# Design review: a minibinder against a DUF4397 domain-containing protein

The target is a DUF4397 domain-containing protein from Eubacteriales.

Target sequence: MNFYDCPCGCIKPCESYSYAQYAIQANPPSRSDLPMFVLFQEDKRISLSDTKIFLEPGYLYLIDFLFLATPETDSFMQITPKINGVLKLLYSFFAPTGSASRNTSASGSFTVSVMGDSTNVSFNLTYPDKVKNIDISGAVSVTMLHKIKNCSTVRPDVSIQNS

Starting binder: DDNLTPQQKADIKENLTFLLMQIDYFLATGEKRYERKAYMALKLVAEFWGGIAPEYKRTFDYYIAKLEAGEDPLDVFRAAREDLQEILDSL

Co-folded model of the target and the binder:
Amino acid sequence: MNFYDCPCGCIKPCESYSYAQYAIQANPPSRSDLPMFVLFQEDKRISLSDTKIFLEPGYLYLIDFLFLATPETDSFMQITPKINGVLKLLYSFFAPTGSASRNTSASGSFTVSVMGDSTNVSFNLTYPDKVKNIDISGAVSVTMLHKIKNCSTVRPDVSIQNS
Amino acid sequence: DDNLTPQQKADIKENLTFLLMQIDYFLATGEKRYERKAYMALKLVAEFWGGIAPEYKRTFDYYIAKLEAGEDPLDVFRAAREDLQEILDSL
Repeated sequence: MNFYDCPCGCIKPCESYSYAQYAIQANPPSRSDLPMFVLFQEDKRISLSDTKIFLEPGYLYLIDFLFLATPETDSFMQITPKINGVLKLLYSFFAPTGSASRNTSASGSFTVSVMGDSTNVSFNLTYPDKVKNIDISGAVSVTMLHKIKNCSTVRPDVSIQNS
Repeated sequence: DDNLTPQQKADIKENLTFLLMQIDYFLATGEKRYERKAYMALKLVAEFWGGIAPEYKRTFDYYIAKLEAGEDPLDVFRAAREDLQEILDSL
């Protein structure tokens, strides 16, 4: 049995957190979602089905990705996260190549606040049609940061402010 | 036929706003990185939204074809900006 020493001498179980890491090694077509496989998964609160990472509601998550790929020289690829199937272009990473090498990499970090609704995350890969064979490898890490307080502790007009 | 839900309208507006931003950066600077970002954003918008909002697909595909045919990207994106802004304003 493990426990922490609290400052006031109280002993309480800490909030358990979840973590997962997924990987890719594939040659997917352009404008497709990356298929992944599990490297590590703490529990079912973060899970994977083919291209989609499923996140249990009620938490804030940090998502990190790093991919290596081989489009053509003087070319590029783009990685665009999708949340519930919707492209998040602001979170995207544009990865150009130079004239001397086909190799490039894309990395990024973003958070996802998973309120009461079902949420999945996937990664769209796009590259120019002239690229015949892209070989992509890399990993995605998903870290549960903390539990989100319910909407009753947030000002009611937050969504109106953003419209 | 405008069968987009309010959420779909908000999502496509966000994507079009990003696309217009990349186009505006390219038109202002002439830099290849923004040309490429604008091109990729346009292709992704066409792919993802073309089935959901087919009335806009013709506009997206028209400008993609001109870019892929090698027309001057400054001229193409100047024209595309006007049509894409009109779509954004209609949503």

All structures here, and all gains, losses and ties, are computed estimates rather than measurements.

## The charged contacts and the middle of helix 2

Trial 1 makes K43R in the binder's helix 2, and predicted affinity stands about level with that of the starting design, the first baseline. K43 forms a salt bridge with target D129 while lying close to the like charge of target R31. Arginine keeps both the attraction and the repulsion, which may explain the tie. Elsewhere, binder M40 gains contact with target Q78, and binder R36 loses its hydrogen bond to the backbone of target D74. The baseline keeps lysine.

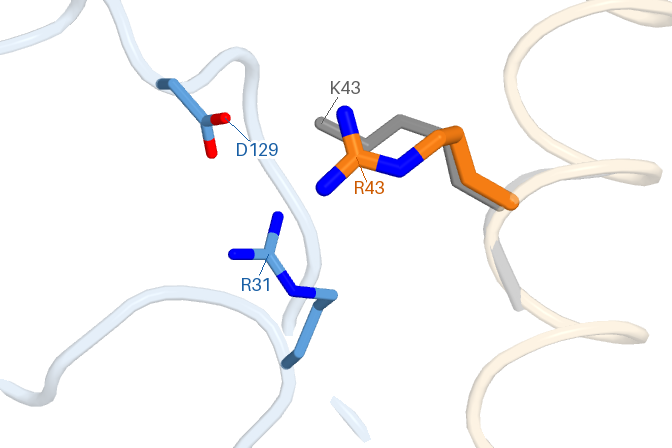
K43R beside target R31 and D129, with the old side chain in gray, the new one in orange and target residues in blue. Here and below, any dashes link polar atoms that lie close in one sampled model; the discussion ignores those that don't recur across predictions.

Trial 2 tests E14R in helix 1, a substitution expected to compromise binding. Binder E14 forms a salt bridge with target K88, whereas the arginine variant cannot be placed on the target with confidence. A plausible reading is that reversing the charge turns an attraction into a repulsion. E14 stays.

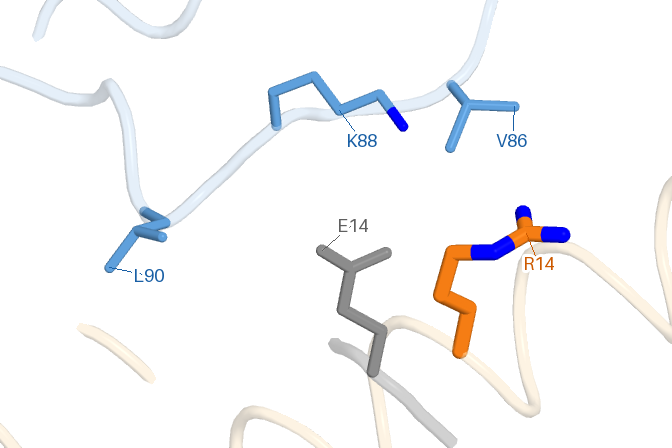
E14R with target V86, K88 and L90.

In trial 3, modelled binding after L44Q in helix 2 remains comparable. The leucine rests against target T126, while the glutamine hydrogen bonds to target Q78 and T80. Meanwhile, binder N15 and R36 lose their hydrogen bonds to the target backbone, and binder K43 loses its salt bridge to target D129. The gains and losses may roughly cancel, and the substitution is not kept.

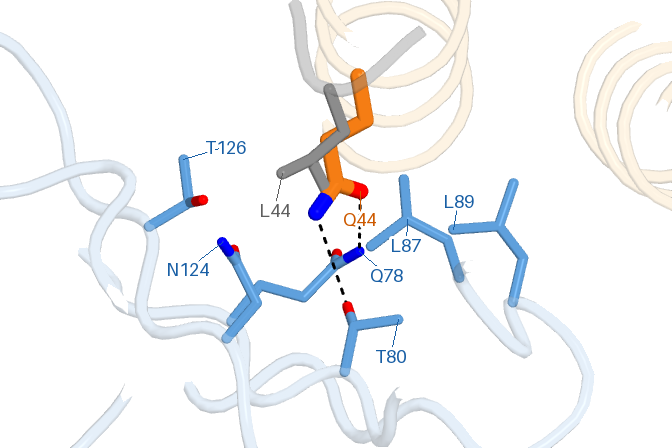
L44Q among target residues including Q78, T80 and T126.

## Helix 1 along the target's V86 to L90 stretch

Given E14V in trial 4, the binder is predicted to bind the target worse. Valine has no charge with which to pair with target K88, and its branched side chain is less suited to a helix. Either could contribute, but the modelled complex is too uncertain to show new contacts. The baseline is unchanged.

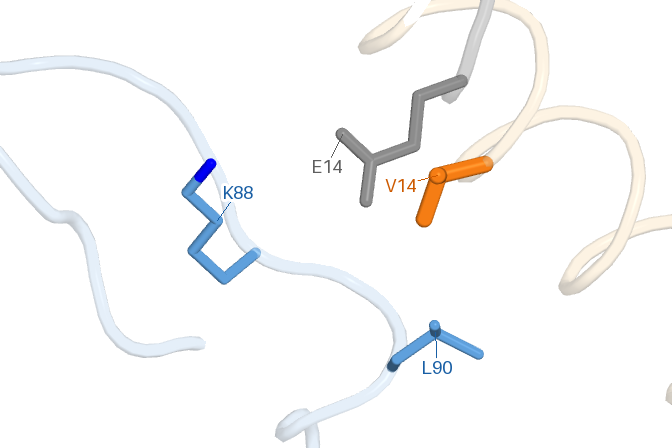
E14V next to target K88 and L90.

Trial 5 tries E14Y, and computed affinity falls below that of the baseline. Again no reliable placement emerges. A positive, a small nonpolar and an aromatic side chain all fare worse than glutamate, so the simplest inference is that each suffers from losing the salt bridge to target K88. Glutamate is retained.

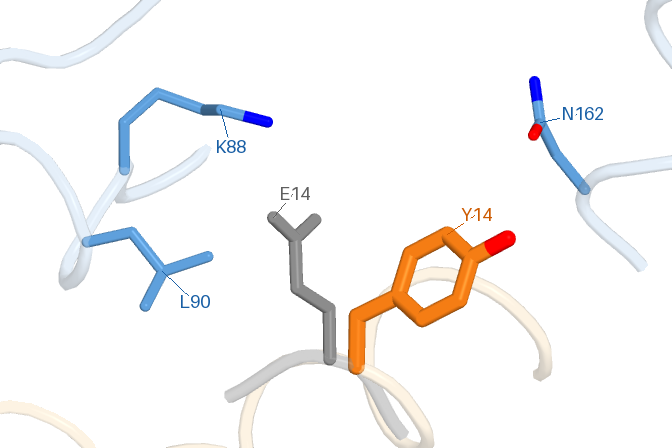
E14Y laid onto the earlier design's pose, with target K88, L90 and N162.

Trial 6 makes F18Y in helix 1, which is expected to improve binding. Phenylalanine lies against target L89 and L90, and tyrosine keeps an aromatic ring on the same leucines. The added hydroxyl shows no partner in this model, so the contacts do not explain the gain. F18Y joins the baseline.

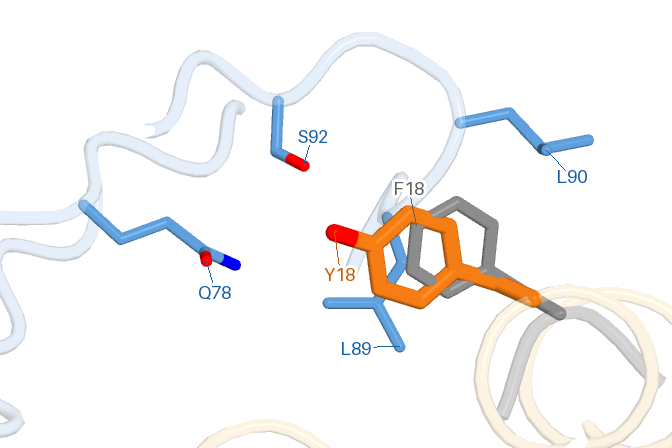
F18Y with target Q78, L89, L90 and S92.

In trial 7, predicted binding after D11M/N15Y deteriorates sharply. In the baseline, binder D11 touches target V86, while binder N15 hydrogen bonds to the backbone of target L87 and sits against target L89. The variant has no dependable bound structure. A bulky tyrosine probably cannot reproduce the small amide's backbone bond, but the two substitutions arrive together and neither can be blamed alone. Both are dropped.

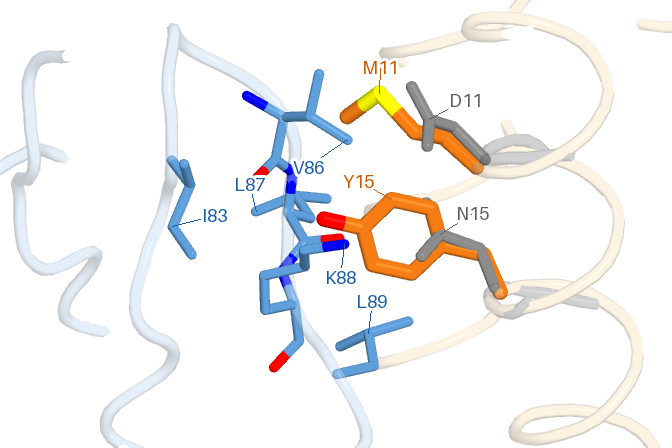
D11M/N15Y laid onto the earlier design's pose, with target I83 and V86 through L89.

## Helix 2 facing target T126, L89 and K82

Given M40R in trial 8, the binder is expected to bind far worse. Binder M40 lies against target F76 and T126, and with arginine there the model settles on no trustworthy arrangement. A long, charged side chain may be hard to accommodate on this uncharged patch, where it would have to shed water with no acidic partner in return. The baseline keeps methionine.

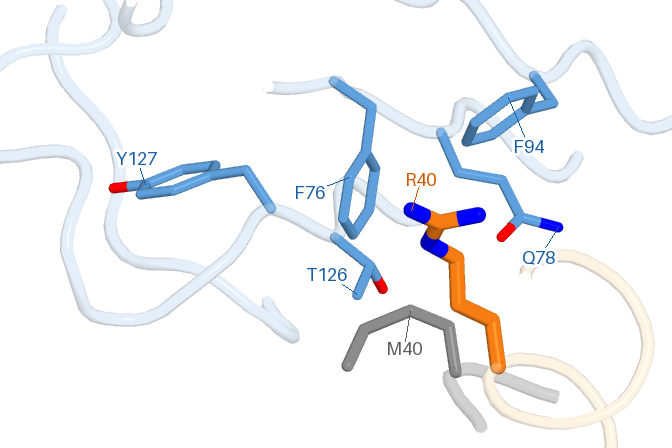
M40R among target residues including F76, Q78, F94 and T126.

Trial 9 makes V45I, and predicted affinity stands above that of the baseline. Valine only grazes target L89, whereas isoleucine, one carbon larger, packs against it. The gain probably comes from filling a small hydrophobic gap beside a leucine that binder N15 and Y18 also contact. V45I is carried forward.

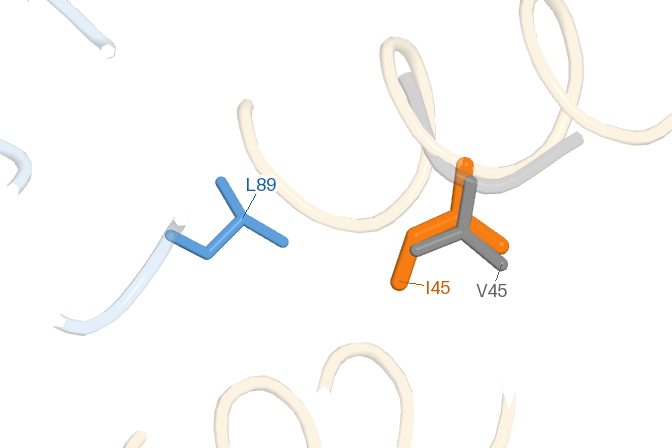
V45I beside target L89.

Trial 10 tests M40T, and the prediction is that binding would improve. Threonine keeps methionine's contact with target T126 and trades target F76 for Q78. Taken with M40R, this suggests that a compact, uncharged side chain suits the site, although size and charge are not tested separately. No hydrogen bond from the threonine is seen. M40T enters the baseline.

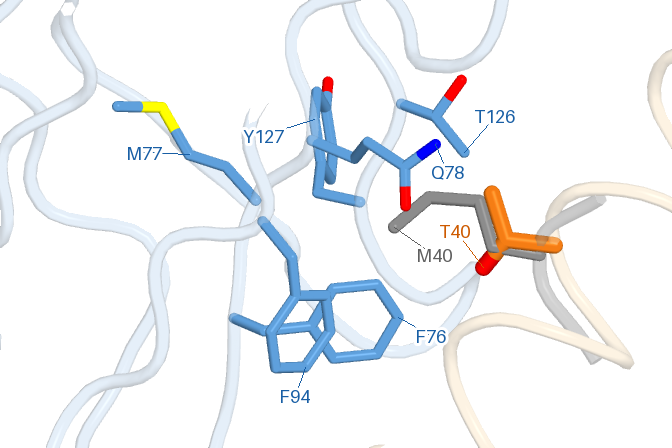
M40T with target residues including F76, Q78 and T126.

In trial 11, computed binding after F48H/W49F improves. Binder F48 lies along target G85, V86 and L87; histidine keeps the L87 contact and adds a hydrogen bond to target K82, which a phenyl ring cannot offer. Binder W49 has no consistent contact with the target, and its replacement only brushes target V86 and L87.

Helix 1 gains contacts as well. Binder N15 now packs against target L87 and hydrogen bonds to the backbone of target L89, and binder Y18 hydrogen bonds to target Q78. The smaller rings may let both helices seat more closely, but the credit belongs to the pair, since neither is tried alone. Both are carried forward.

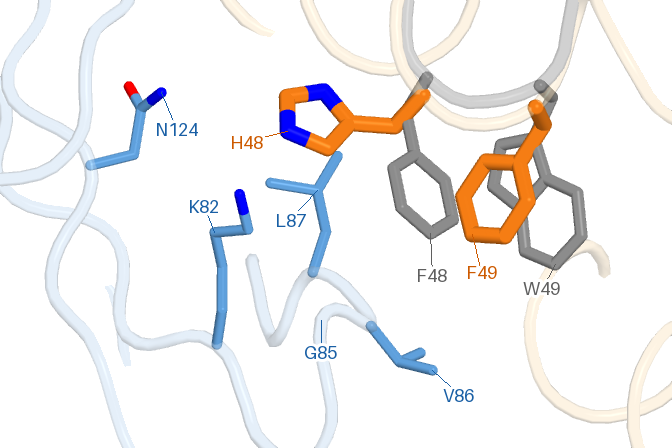
F48H/W49F with target K82, G85, V86, L87 and N124.

## Helices 3 and 4, behind the binding face

Given L88Y in trial 12, the binder is predicted to bind much as before. Binder position 88 lies in helix 4, where neither leucine nor tyrosine makes lasting contact with the target. The ring apparently has nothing to add to the interface, and leucine stays.

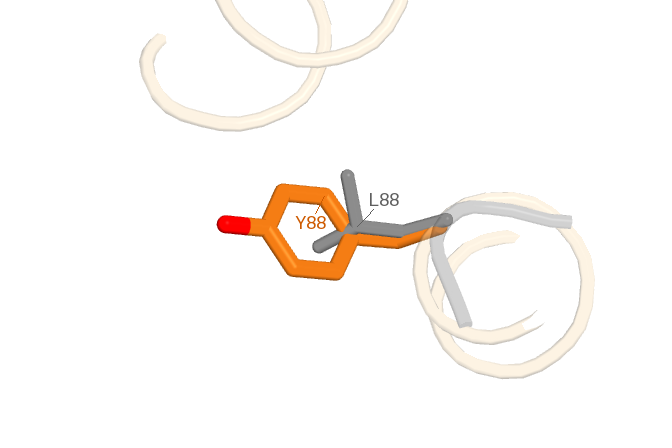
L88Y in the binder, with no target residue near enough to draw.

Trial 13 makes E55D in helix 3, and modelled affinity is roughly level with that of the baseline. The substitution shortens the side chain while keeping its charge, and neither version steadily engages the target. A tie is consistent with that, and E55 is retained.

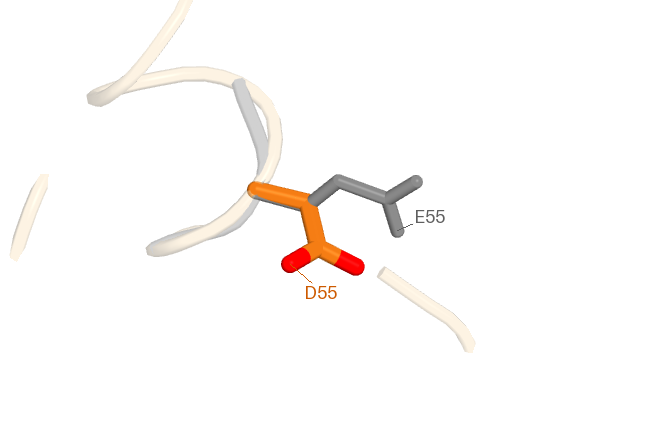
E55D in the binder, with no target residue within drawing range.

## Around target R31 and the V86 loop

Trial 14 returns to L44Q on the current baseline, where it is expected to compromise binding. Binder L44 now rests against target R31 and L87, and glutamine exchanges that packing for a hydrogen bond to target T126. Binder H48 gains contact with target V86 and hydrogen bonds to the backbone of target G85 and L87. However, packing is lost between binder N15 and target L87, binder R33 and target F94, and binder T40 and target T126.

The same substitution is neutral in trial 3, where the leucine has different neighbors. The intervening changes seem to give it a packing role that new polar bonds do not repay, so a tolerated substitution needs retesting once its surroundings change. L44 stays.

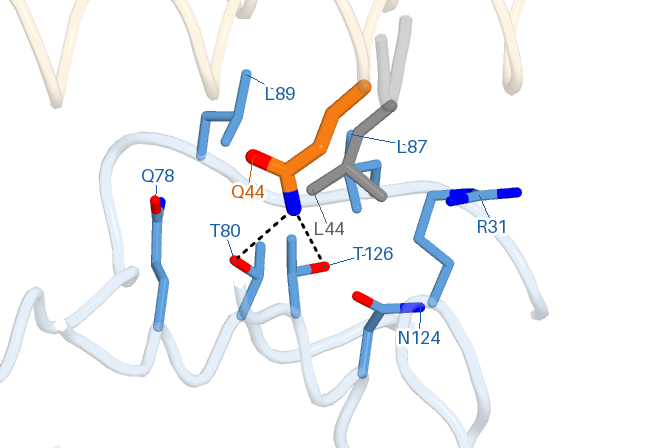
L44Q with target residues including R31, L87 and T126.

In trial 15, predicted binding after E47D in helix 2 remains comparable. Glutamate both packs against target R31 and forms a salt bridge with it. The shorter aspartate gives up the packing but keeps the bridge, and binder R36 gains a hydrogen bond to the backbone of target S75. Charge appears to matter more than reach here. The baseline keeps E47.

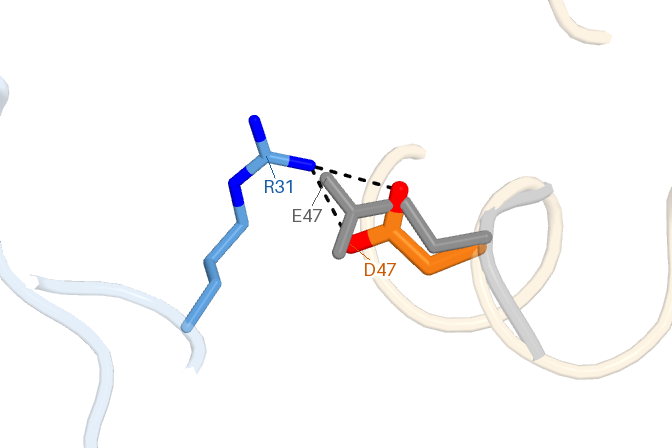
E47D beside target R31.

Given D11N in trial 16, the binder is expected to bind about as well as the baseline. Aspartate and asparagine are similar in shape and both touch target V86, which suggests that this helix 1 position does not need a charge. Binder R36 again picks up the backbone bond to target S75, without evident benefit. D11 remains.

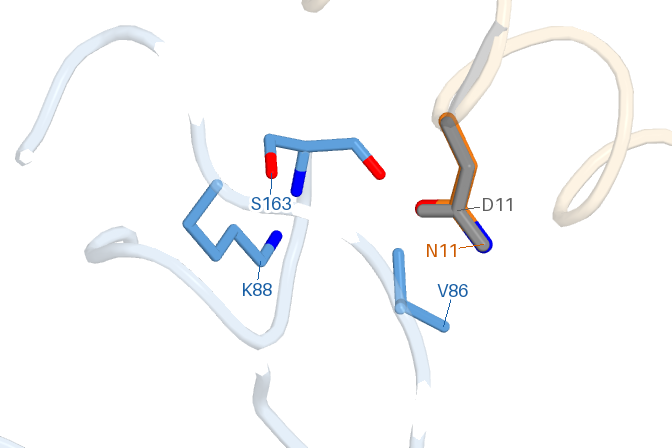
D11N with target V86, K88 and S163.

Trial 17 makes E47Y, and predicted affinity stands far below that of the baseline. The salt bridge and packing with target R31 disappear, and tyrosine finds no stable contact in their place. Binder Y18 also loses its hydrogen bond to target Q78, while binder R33 and K43 lose their packing against target F94 and R31, respectively. Since aspartate is tolerated, the likely cause is removal of a negative charge that helps hold the wider interface in position. E47 is kept.

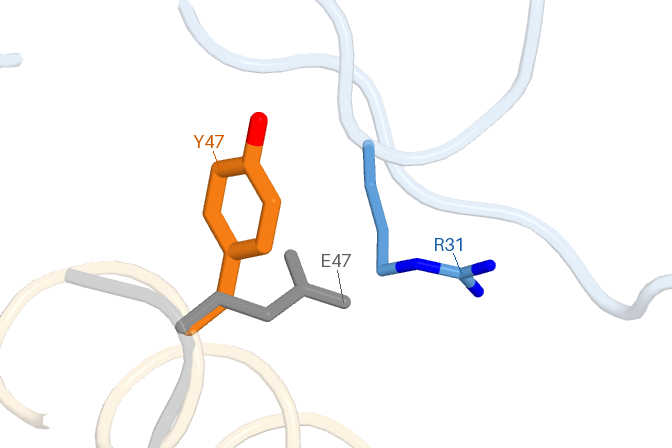
E47Y beside target R31.

## The interface as a whole

The best design is the baseline set in trial 11, which carries F18Y/M40T/V45I/F48H/W49F. It is predicted to bind far better than the starting design, and its interface is modelled with confidence.

Final binder: DDNLTPQQKADIKENLTYLLMQIDYFLATGEKRYERKAYTALKLIAEHFGGIAPEYKRTFDYYIAKLEAGEDPLDVFRAAREDLQEILDSL

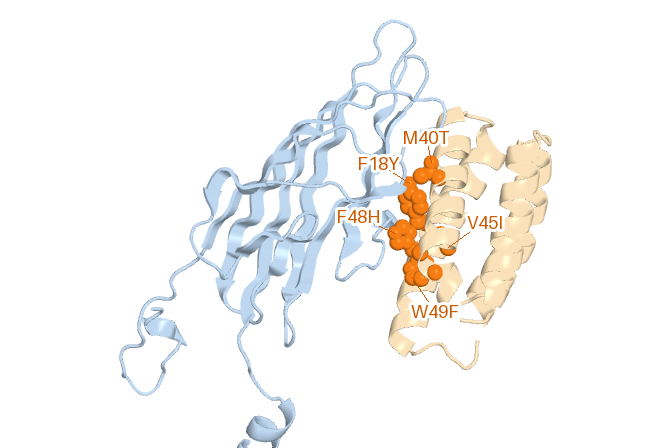
The final complex, with the target in pale blue, the binder in pale orange and side chains that differ from the start as orange spheres.

The predictions favor a binder that covers the target's L87, L89 and L90 with close packing. On the binder, that means tyrosine over phenylalanine at 18, leucine at 44 and isoleucine over valine at 45. Neutral polar side chains complement these: asparagine at 15 bonds to the target backbone, and a compact threonine at 40 sits on target T126. Histidine at 48 reaches target K82 and is favored together with phenylalanine at 49. Binder R33, R36 and K37 cover target F94, although no trial varies them.

The predictions also favor acidic partners for the target's positive residues, with glutamate at binder 14 facing target K88 and glutamate or aspartate at binder 47 facing target R31. The substitutions tried alone at binder 11, 43, 55 and 88 make little predicted difference. The changes to avoid are removing either acid, placing arginine at 40, combining methionine at 11 with tyrosine at 15, and swapping leucine for glutamine at 44 once it packs against target R31 and L87.